# Design review: an antibody Fv against LsrG

The target is the autoinducer 2-degrading protein LsrG from Thalassoglobus, and the binder is an antibody Fv. The site spans a helical stretch and the strand that follows it, mixing charged side chains with hydrophobic patches. All structures and binding effects described here are computed, not measured.

Target sequence: MFIVTVNFKAKPDKIEEFREAILFQAKSSRDNEAGCQQFDVVISQDDPSRFFVYEIYDDAAAFEVHKNSPHSAITGERVPDLIEERDLQIWTKIDG

Starting design: VH: QVQLVQSGAEVKKPGASVKLSCKASGFSFRYSYISWVRQAPGQGLEWMGEIDLGDGETNYAQKFQGRVTITADTSTSTAYMELSSLRSEDTAVYYCARRPGFKDRETNDTRGIGFSSWGQGTLVTVSS VL: DIQMTQSPSSLSASVGDKVTITCHASQGISFYLAWYQQKPGKAPKPLIYAASALQSGVPSRFSGGGSGADYTLTISSLQPEDFATYYCQQSYSEPFTFGQGTKVEIK

Predicted structure:
């Protein structure tokens, strides 16, 4: 399994717009990518500007399909101006 | 409001260098690239290269590798393009353009979306 | 390098006409396709990104479509201000290449 995590900090005045953008991405990936097993978006209990995204793909090729999708291109245009921080990390599941 | 304001027109002799500036405002500096694109008189658009404003890394079109240098000064929000060993075929309008985007440290993927904002252009004339 | 080929190179049209410009990439570019409008002496103006998404402030008479290697720009009812040169550009792989342009002229 190919696991991706992303930490975001939205700009204070852009939180709602960022929320809409990332939820669009999550739904689009879950609905339209056969290789997307899971796409969760969660908000920090302490800071409403902080979001964590947990994504599971079949393999690296499925993540490549995700990056090449039309909804990912739309998100890639919208998100950079809505955030202060982004940190993407890639993981391998060791118990499967 | 995204704005890209470029330095004024230049006239140069063959063999000289030119350094153009592009002052940027109104966007997320960390998640942006500044590209340089030129257009010779009556011709189409030609991508020269870009700089990632987040980490200072550059990528150049192979045609310009070794002659072009793109830099940025984050404290003044200004990108620069220097083109050396000028020839008459380098006569063109030079544009800076911003494209939003991310670079992931692990994948180093710079695949992007188009240029959302353009500078007004700078004419460089190279004549003997 | 990915080569971008526009068709036609020029066209003549009247106000109110529907105009379609095509852009062919030498390989698939996965919707990383933009359209620009350029008038003489001016910088290119962004119209479309991600093949079909309108840039902010662009009139709804402009639309983009296509997939894979083949894309279109459509102007549903040409207006006087739409006489210009149009460029496609791929942003899938560096160098980010442009089509040669399509000049739309008044008939």

Numbering is sequential along each chain, so it may differ from standard antibody schemes. The helical part of the site runs from target Glu64 to Asp81, and the strand from Glu84 to Ile90. In the starting design, heavy-chain CDR-H3 reaches across both, CDR-H1 lies near the start of the strand, and the light chain meets the helical part. Each step is compared with the baseline, the best design up to that point.

## 1. Heavy-chain R105Y and light-chain Y92R

Heavy-chain R105Y and light-chain Y92R together are predicted to destabilize the complex. In the baseline, heavy-chain Arg105 in CDR-H3 forms a salt bridge with target Asp87, while light-chain Tyr92 in CDR-L3 only grazes target Asn68. The variant cannot be placed reliably on the target, so its contacts are unknown. Losing the salt bridge is a plausible cost, but either change could be responsible.

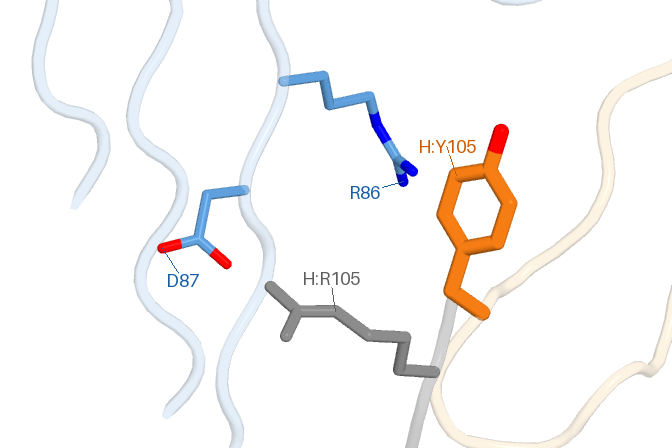
Heavy-chain R105Y near target Arg86 and Asp87, with the old side chain in gray, the new one in orange and target residues in blue. Only one of the repeated predictions is pictured each time, with dashes for its possible hydrogen bonds; the discussion ignores those that don't recur across predictions.

## 2. Heavy-chain S28R and Y31D

Changing CDR-H1 by heavy-chain S28R and Y31D gives a predicted loss of stability. Ser28 has a backbone-mediated hydrogen bond with target Asp81. Tyr31 rests against target Pro80, Ile83, Glu85 and Arg86 and hydrogen-bonds to the Arg86 backbone. No dependable model of the new complex emerges. Aspartate would offer much less packing surface and bring negative charge near Glu85, though its effect cannot be separated from that of Arg28.

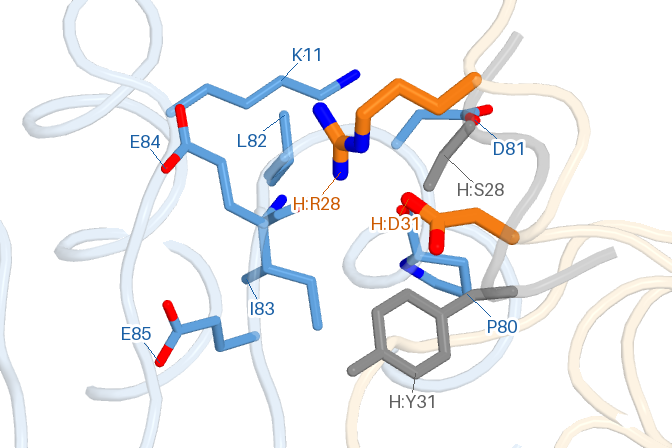
Heavy-chain Y31D and S28R, overlaid on the baseline pose, near target Pro80, Asp81, Ile83 and Glu85.

## 3. Light-chain Y49F

Light-chain Y49F is predicted to stabilize the complex. Tyr49, a framework residue, lies against target Glu77. Phenylalanine keeps that contact and also meets target Ile74, while elsewhere heavy-chain Tyr31 loses touch with target Glu85. The tyrosine hydroxyl has no hydrogen bond to the target, so removing it probably costs little and lets the ring sit better beside a hydrophobic side chain. The change enters the baseline.

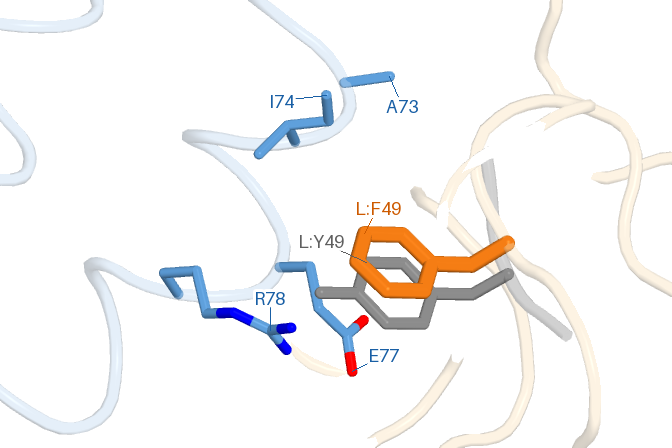
Light-chain Y49F beside target Ala73, Ile74, Glu77 and Arg78.

## 4. Heavy-chain R98V and R111K

A large predicted destabilization follows heavy-chain R98V and R111K, both in CDR-H3. Arg98 forms a salt bridge with target Asp81, and Arg111 forms one with target Glu64 while hydrogen-bonding to Asn68. The variant's binding mode is uncertain. Valine cannot pair with an acid, and lysine keeps the charge but has less reach and fewer hydrogen-bond donors than arginine. Either loss could matter.

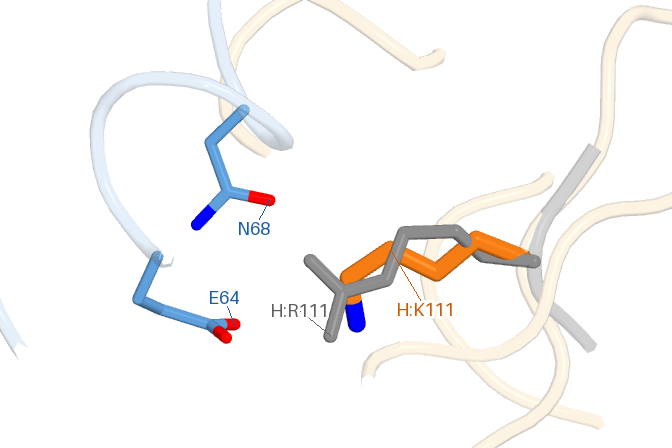
Heavy-chain R111K, overlaid on the baseline pose, near target Glu64 and Asn68.

## 5. Heavy-chain R98Y and P100L

Heavy-chain R98Y with P100L is predicted to destabilize the complex severely. In the baseline, Arg98 pairs with target Asp81, and Pro100, also in CDR-H3, sits against target Glu77 and Pro80. The model again fails to settle on a trustworthy arrangement. Removing the Arg98 charge is common to this step and the last, which makes it a suspect, but leucine may also alter the loop's shape.

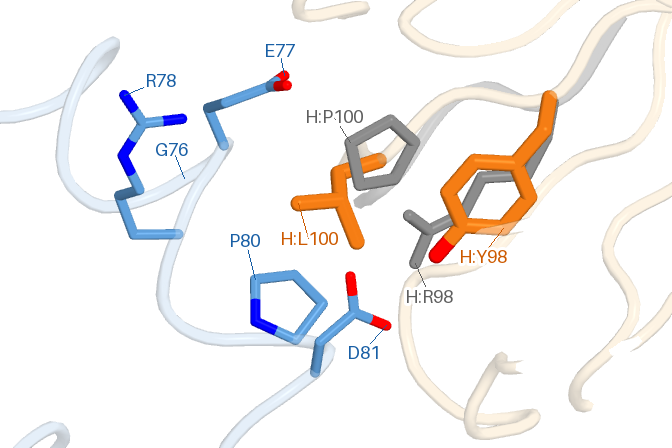
Heavy-chain P100L and R98Y, overlaid on the baseline pose, near target Glu77, Pro80 and Asp81.

## 6. Heavy-chain P100K

With heavy-chain P100K, the complex is predicted to become more stable. Lysine retains proline's packing against target Glu77 and Pro80, then adds salt bridges to Glu77 and Asp81 and a hydrogen bond to the Glu77 backbone. A slender chain with a positive tip appears to fit this acidic spot well.

There are costs elsewhere. Heavy-chain Ser28 loses its hydrogen bonds to target Pro80 and Asp81, heavy-chain Tyr31 no longer touches Pro80, and heavy-chain Arg111 comes close to the like charge of target Lys67. The baseline now includes Lys100.

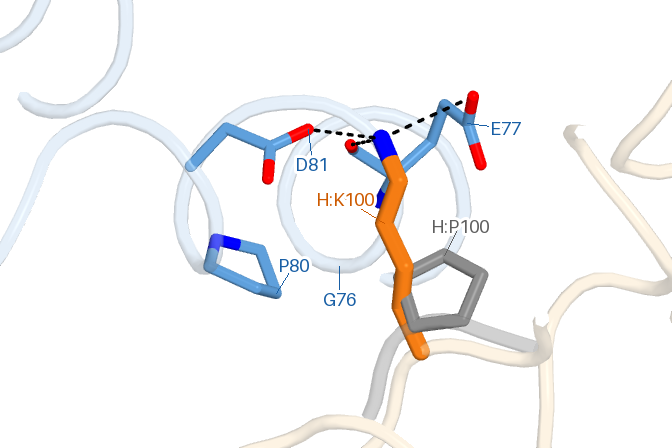
Heavy-chain P100K among target Gly76, Glu77, Pro80 and Asp81.

## 7. Heavy-chain S116D

Heavy-chain S116D leaves predicted stability essentially unchanged. Ser116 in CDR-H3 makes only marginal contact with target Glu77, and aspartate puts a negative charge near both Glu77 and Asp81. Repulsion might be expected, but no clear penalty appears, perhaps because the position is peripheral or nearby basic residues offset it. The baseline keeps serine.

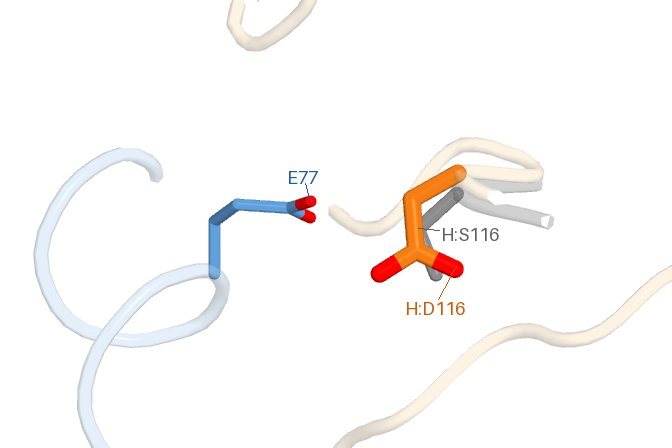
Heavy-chain S116D near target Glu77.

## 8. Heavy-chain Y31N

Heavy-chain Y31N is predicted to destabilize the complex substantially. Tyrosine lies against target Ile83 and Arg86 and hydrogen-bonds to the Arg86 backbone. Asparagine loses all of this and touches only Pro80. It is probably too short to reach the strand, suggesting that this position needs the length and surface of the tyrosine ring.

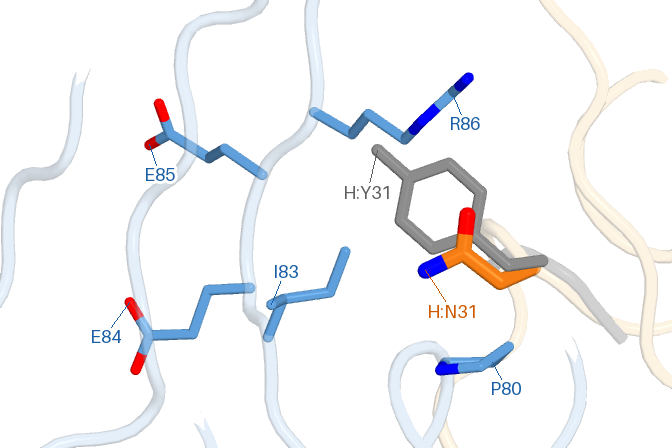
Heavy-chain Y31N near target Pro80, Ile83, Glu85 and Arg86.

## 9. Heavy-chain E106F and light-chain Y32W

The pairing of heavy-chain E106F and light-chain Y32W is predicted to stabilize the complex. In CDR-H3, Glu106 touches only target Ile90, whereas phenylalanine spreads across Leu88, Gln89 and Ile90. An aromatic ring plausibly suits this largely hydrophobic patch better than a carboxylate. In CDR-L1, Trp32 keeps tyrosine's contact with target Ala73 but gives up its hydrogen bond to the Lys67 backbone.

Neighboring contacts shift too. Light-chain Phe31 gains target Asn68 and Ser69, while heavy-chain Arg111 settles against Asn68 and is no longer close to Lys67. Light-chain Ser30 and Ala50 lose their respective contacts with Asn68 and Ala73. Both changes join the baseline, and the gain cannot be assigned to either alone.

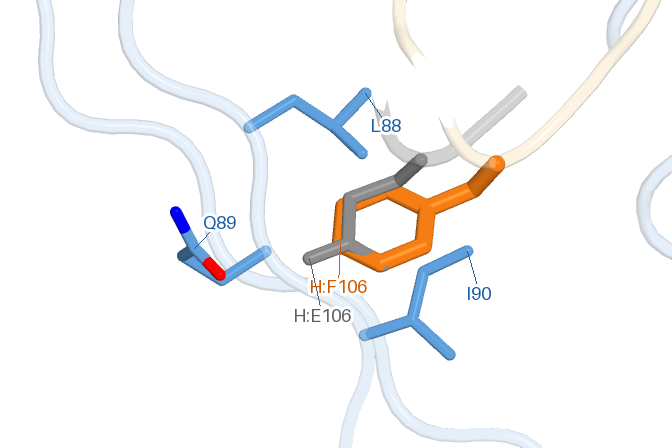
Heavy-chain E106F beside target Leu88, Gln89 and Ile90.

## 10. Heavy-chain T107A and S116D

Predicted stability drops sharply with heavy-chain T107A and S116D. Thr107 in CDR-H3 hydrogen-bonds to target Lys67, which an alanine side chain cannot do, and Ser116 just brushes target Glu77. The variant has no reliable placement. Because S116D alone is neutral in step 7, suspicion falls on the lost threonine hydroxyl. That test uses an earlier baseline, however, and the two changes may interact.

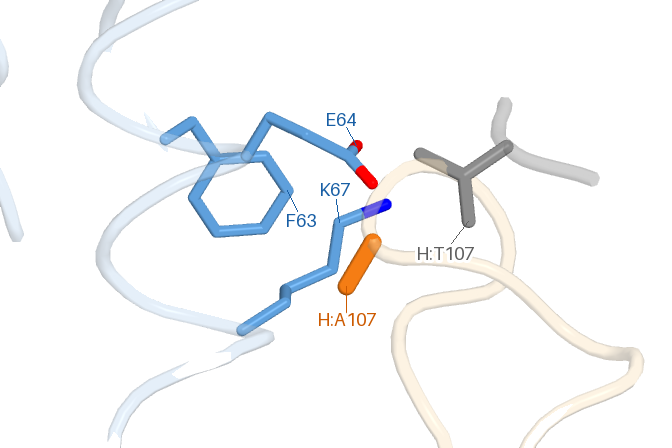
Heavy-chain T107A, overlaid on the baseline pose, near target Phe63, Glu64 and Lys67.

## 11. Heavy-chain R98Q

On its own, heavy-chain R98Q is predicted to destabilize the complex greatly. The salt bridge to target Asp81 dwindles to a faint contact, and heavy-chain Arg111 loses its packing against target Asn68. Glutamine is polar but shorter and uncharged, so polarity seems insufficient here. This supports the suspicion about Arg98 raised in steps 4 and 5.

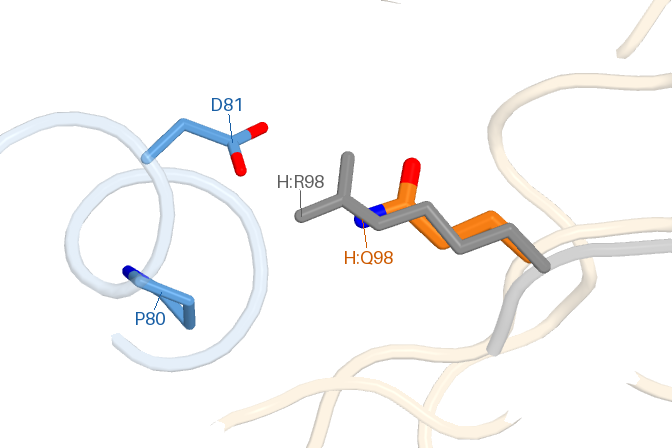
Heavy-chain R98Q near target Pro80 and Asp81.

## 12. Heavy-chain Y31R and R111E

Combining heavy-chain Y31R and R111E brings a major predicted destabilization. The changes remove the Tyr31 ring from target Ile83 and Arg86, and the Arg111 side chain from target Glu64 and Asn68. The resulting complex is too uncertain for its contacts to be read. In the baseline geometry, each new residue would face its own charge, Arg31 near Arg86 and Glu111 near Glu64, so both may contribute.

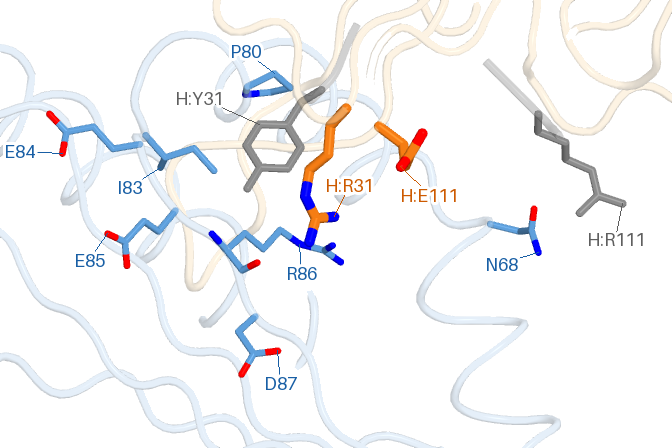
Heavy-chain Y31R and R111E, overlaid on the baseline pose, with target Asn68, Ile83, Glu85 and Arg86.

## 13. Heavy-chain R98W

Heavy-chain R98W is predicted to destabilize the complex by a wide margin. Tryptophan cannot reproduce the salt bridge with target Asp81, and no convincing binding mode is found. Small, polar and aromatic replacements at this position all accompany large losses, and the missing positive charge is the simplest shared explanation.

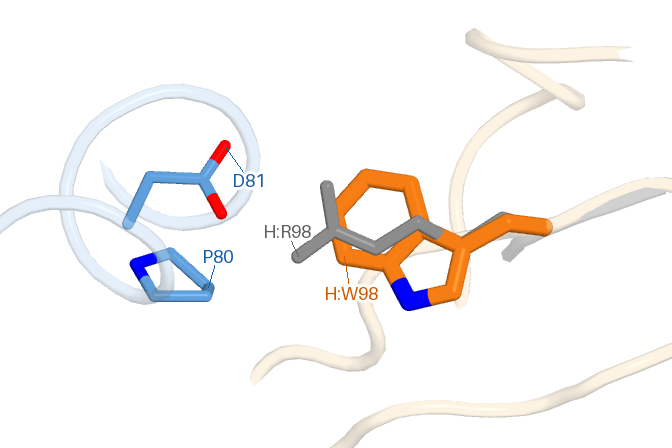
Heavy-chain R98W, overlaid on the baseline pose, near target Pro80 and Asp81.

## 14. Heavy-chain K100R

For heavy-chain K100R, the prediction is a much less stable complex. Like lysine, arginine rests against target Glu77 and Pro80, hydrogen-bonds to the Glu77 backbone and forms salt bridges with Glu77 and Asp81. The contacts therefore do not explain the result. The bulkier guanidinium group may fit less comfortably, but that is conjecture.

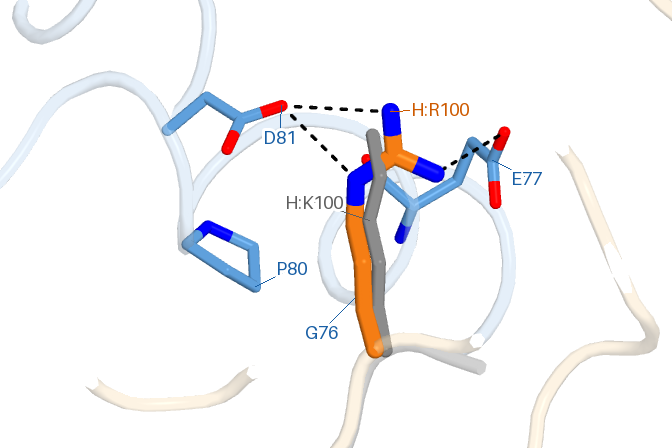
Heavy-chain K100R among target Gly76, Glu77, Pro80 and Asp81.

## 15. Heavy-chain K100R and light-chain F31N

Heavy-chain K100R together with light-chain F31N is predicted to destabilize the complex. Arg100 again reproduces lysine's contacts. In CDR-L1, Phe31 covers target Asn68, Ser69 and Pro70, whereas asparagine makes no lasting contact. Light-chain Ser30 and Trp32 now meet Asn68, heavy-chain Arg111 stops packing against it, and heavy-chain Ser28 gains a hydrogen bond to target Lys11.

The predicted loss is smaller than with K100R alone, so it does not show that F31N is harmful. The new contacts may partly compensate. Neither change is kept.

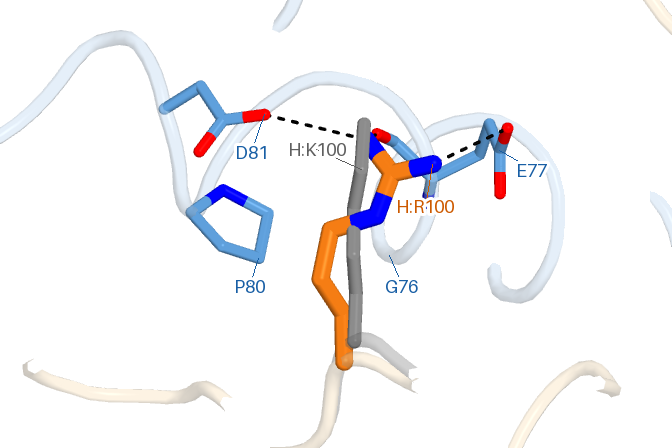
Heavy-chain K100R from the paired variant, near target Gly76, Glu77, Pro80 and Asp81.

## The resulting design

The best design is the baseline from step 9, carrying heavy-chain P100K and E106F and light-chain Y32W and Y49F. It is predicted to form a far more stable complex than the starting design, with moderate confidence in the modelled interface.

Final design: VH: QVQLVQSGAEVKKPGASVKLSCKASGFSFRYSYISWVRQAPGQGLEWMGEIDLGDGETNYAQKFQGRVTITADTSTSTAYMELSSLRSEDTAVYYCARRKGFKDRFTNDTRGIGFSSWGQGTLVTVSS VL: DIQMTQSPSSLSASVGDKVTITCHASQGISFWLAWYQQKPGKAPKPLIFAASALQSGVPSRFSGGGSGADYTLTISSLQPEDFATYYCQQSYSEPFTFGQGTKVEIK

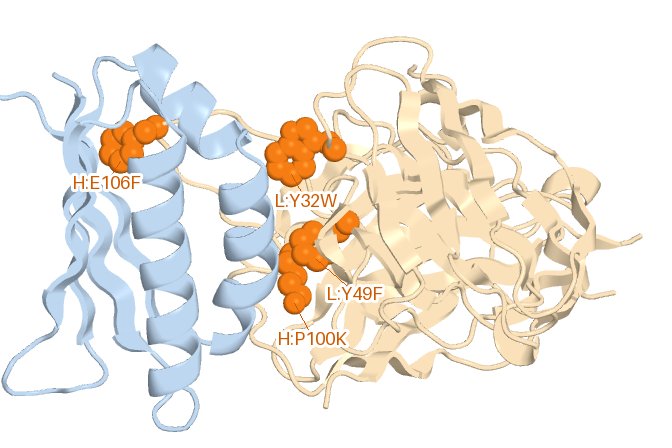
The final complex, with the target in pale blue, the binder in pale orange and side chains that differ from the start as orange spheres.

## What this target wants from a binder

The predictions favor specific positive side chains at target Glu77 and Asp81: arginine at heavy-chain 98 and lysine at heavy-chain 100. Along the strand, they favor aromatic packing. Heavy-chain Tyr31 has direct support at target Ile83 and Arg86, while heavy-chain Phe106, over Leu88 to Ile90, is supported only jointly with light-chain Trp32 at target Ala73. Beside target Ile74, light-chain 49 does better with phenylalanine than tyrosine.

Heavy-chain Arg111, at target Glu64 and Asn68, and heavy-chain Thr107, at target Lys67, look worth keeping, although neither is changed alone. Heavy-chain Phe102, Asp104 and Ile113 also contribute to the modelled interface but remain untested.

The predictions argue against neutralizing heavy-chain 98, shrinking heavy-chain 31, or treating arginine as interchangeable with lysine at heavy-chain 100, even when the contacts look the same.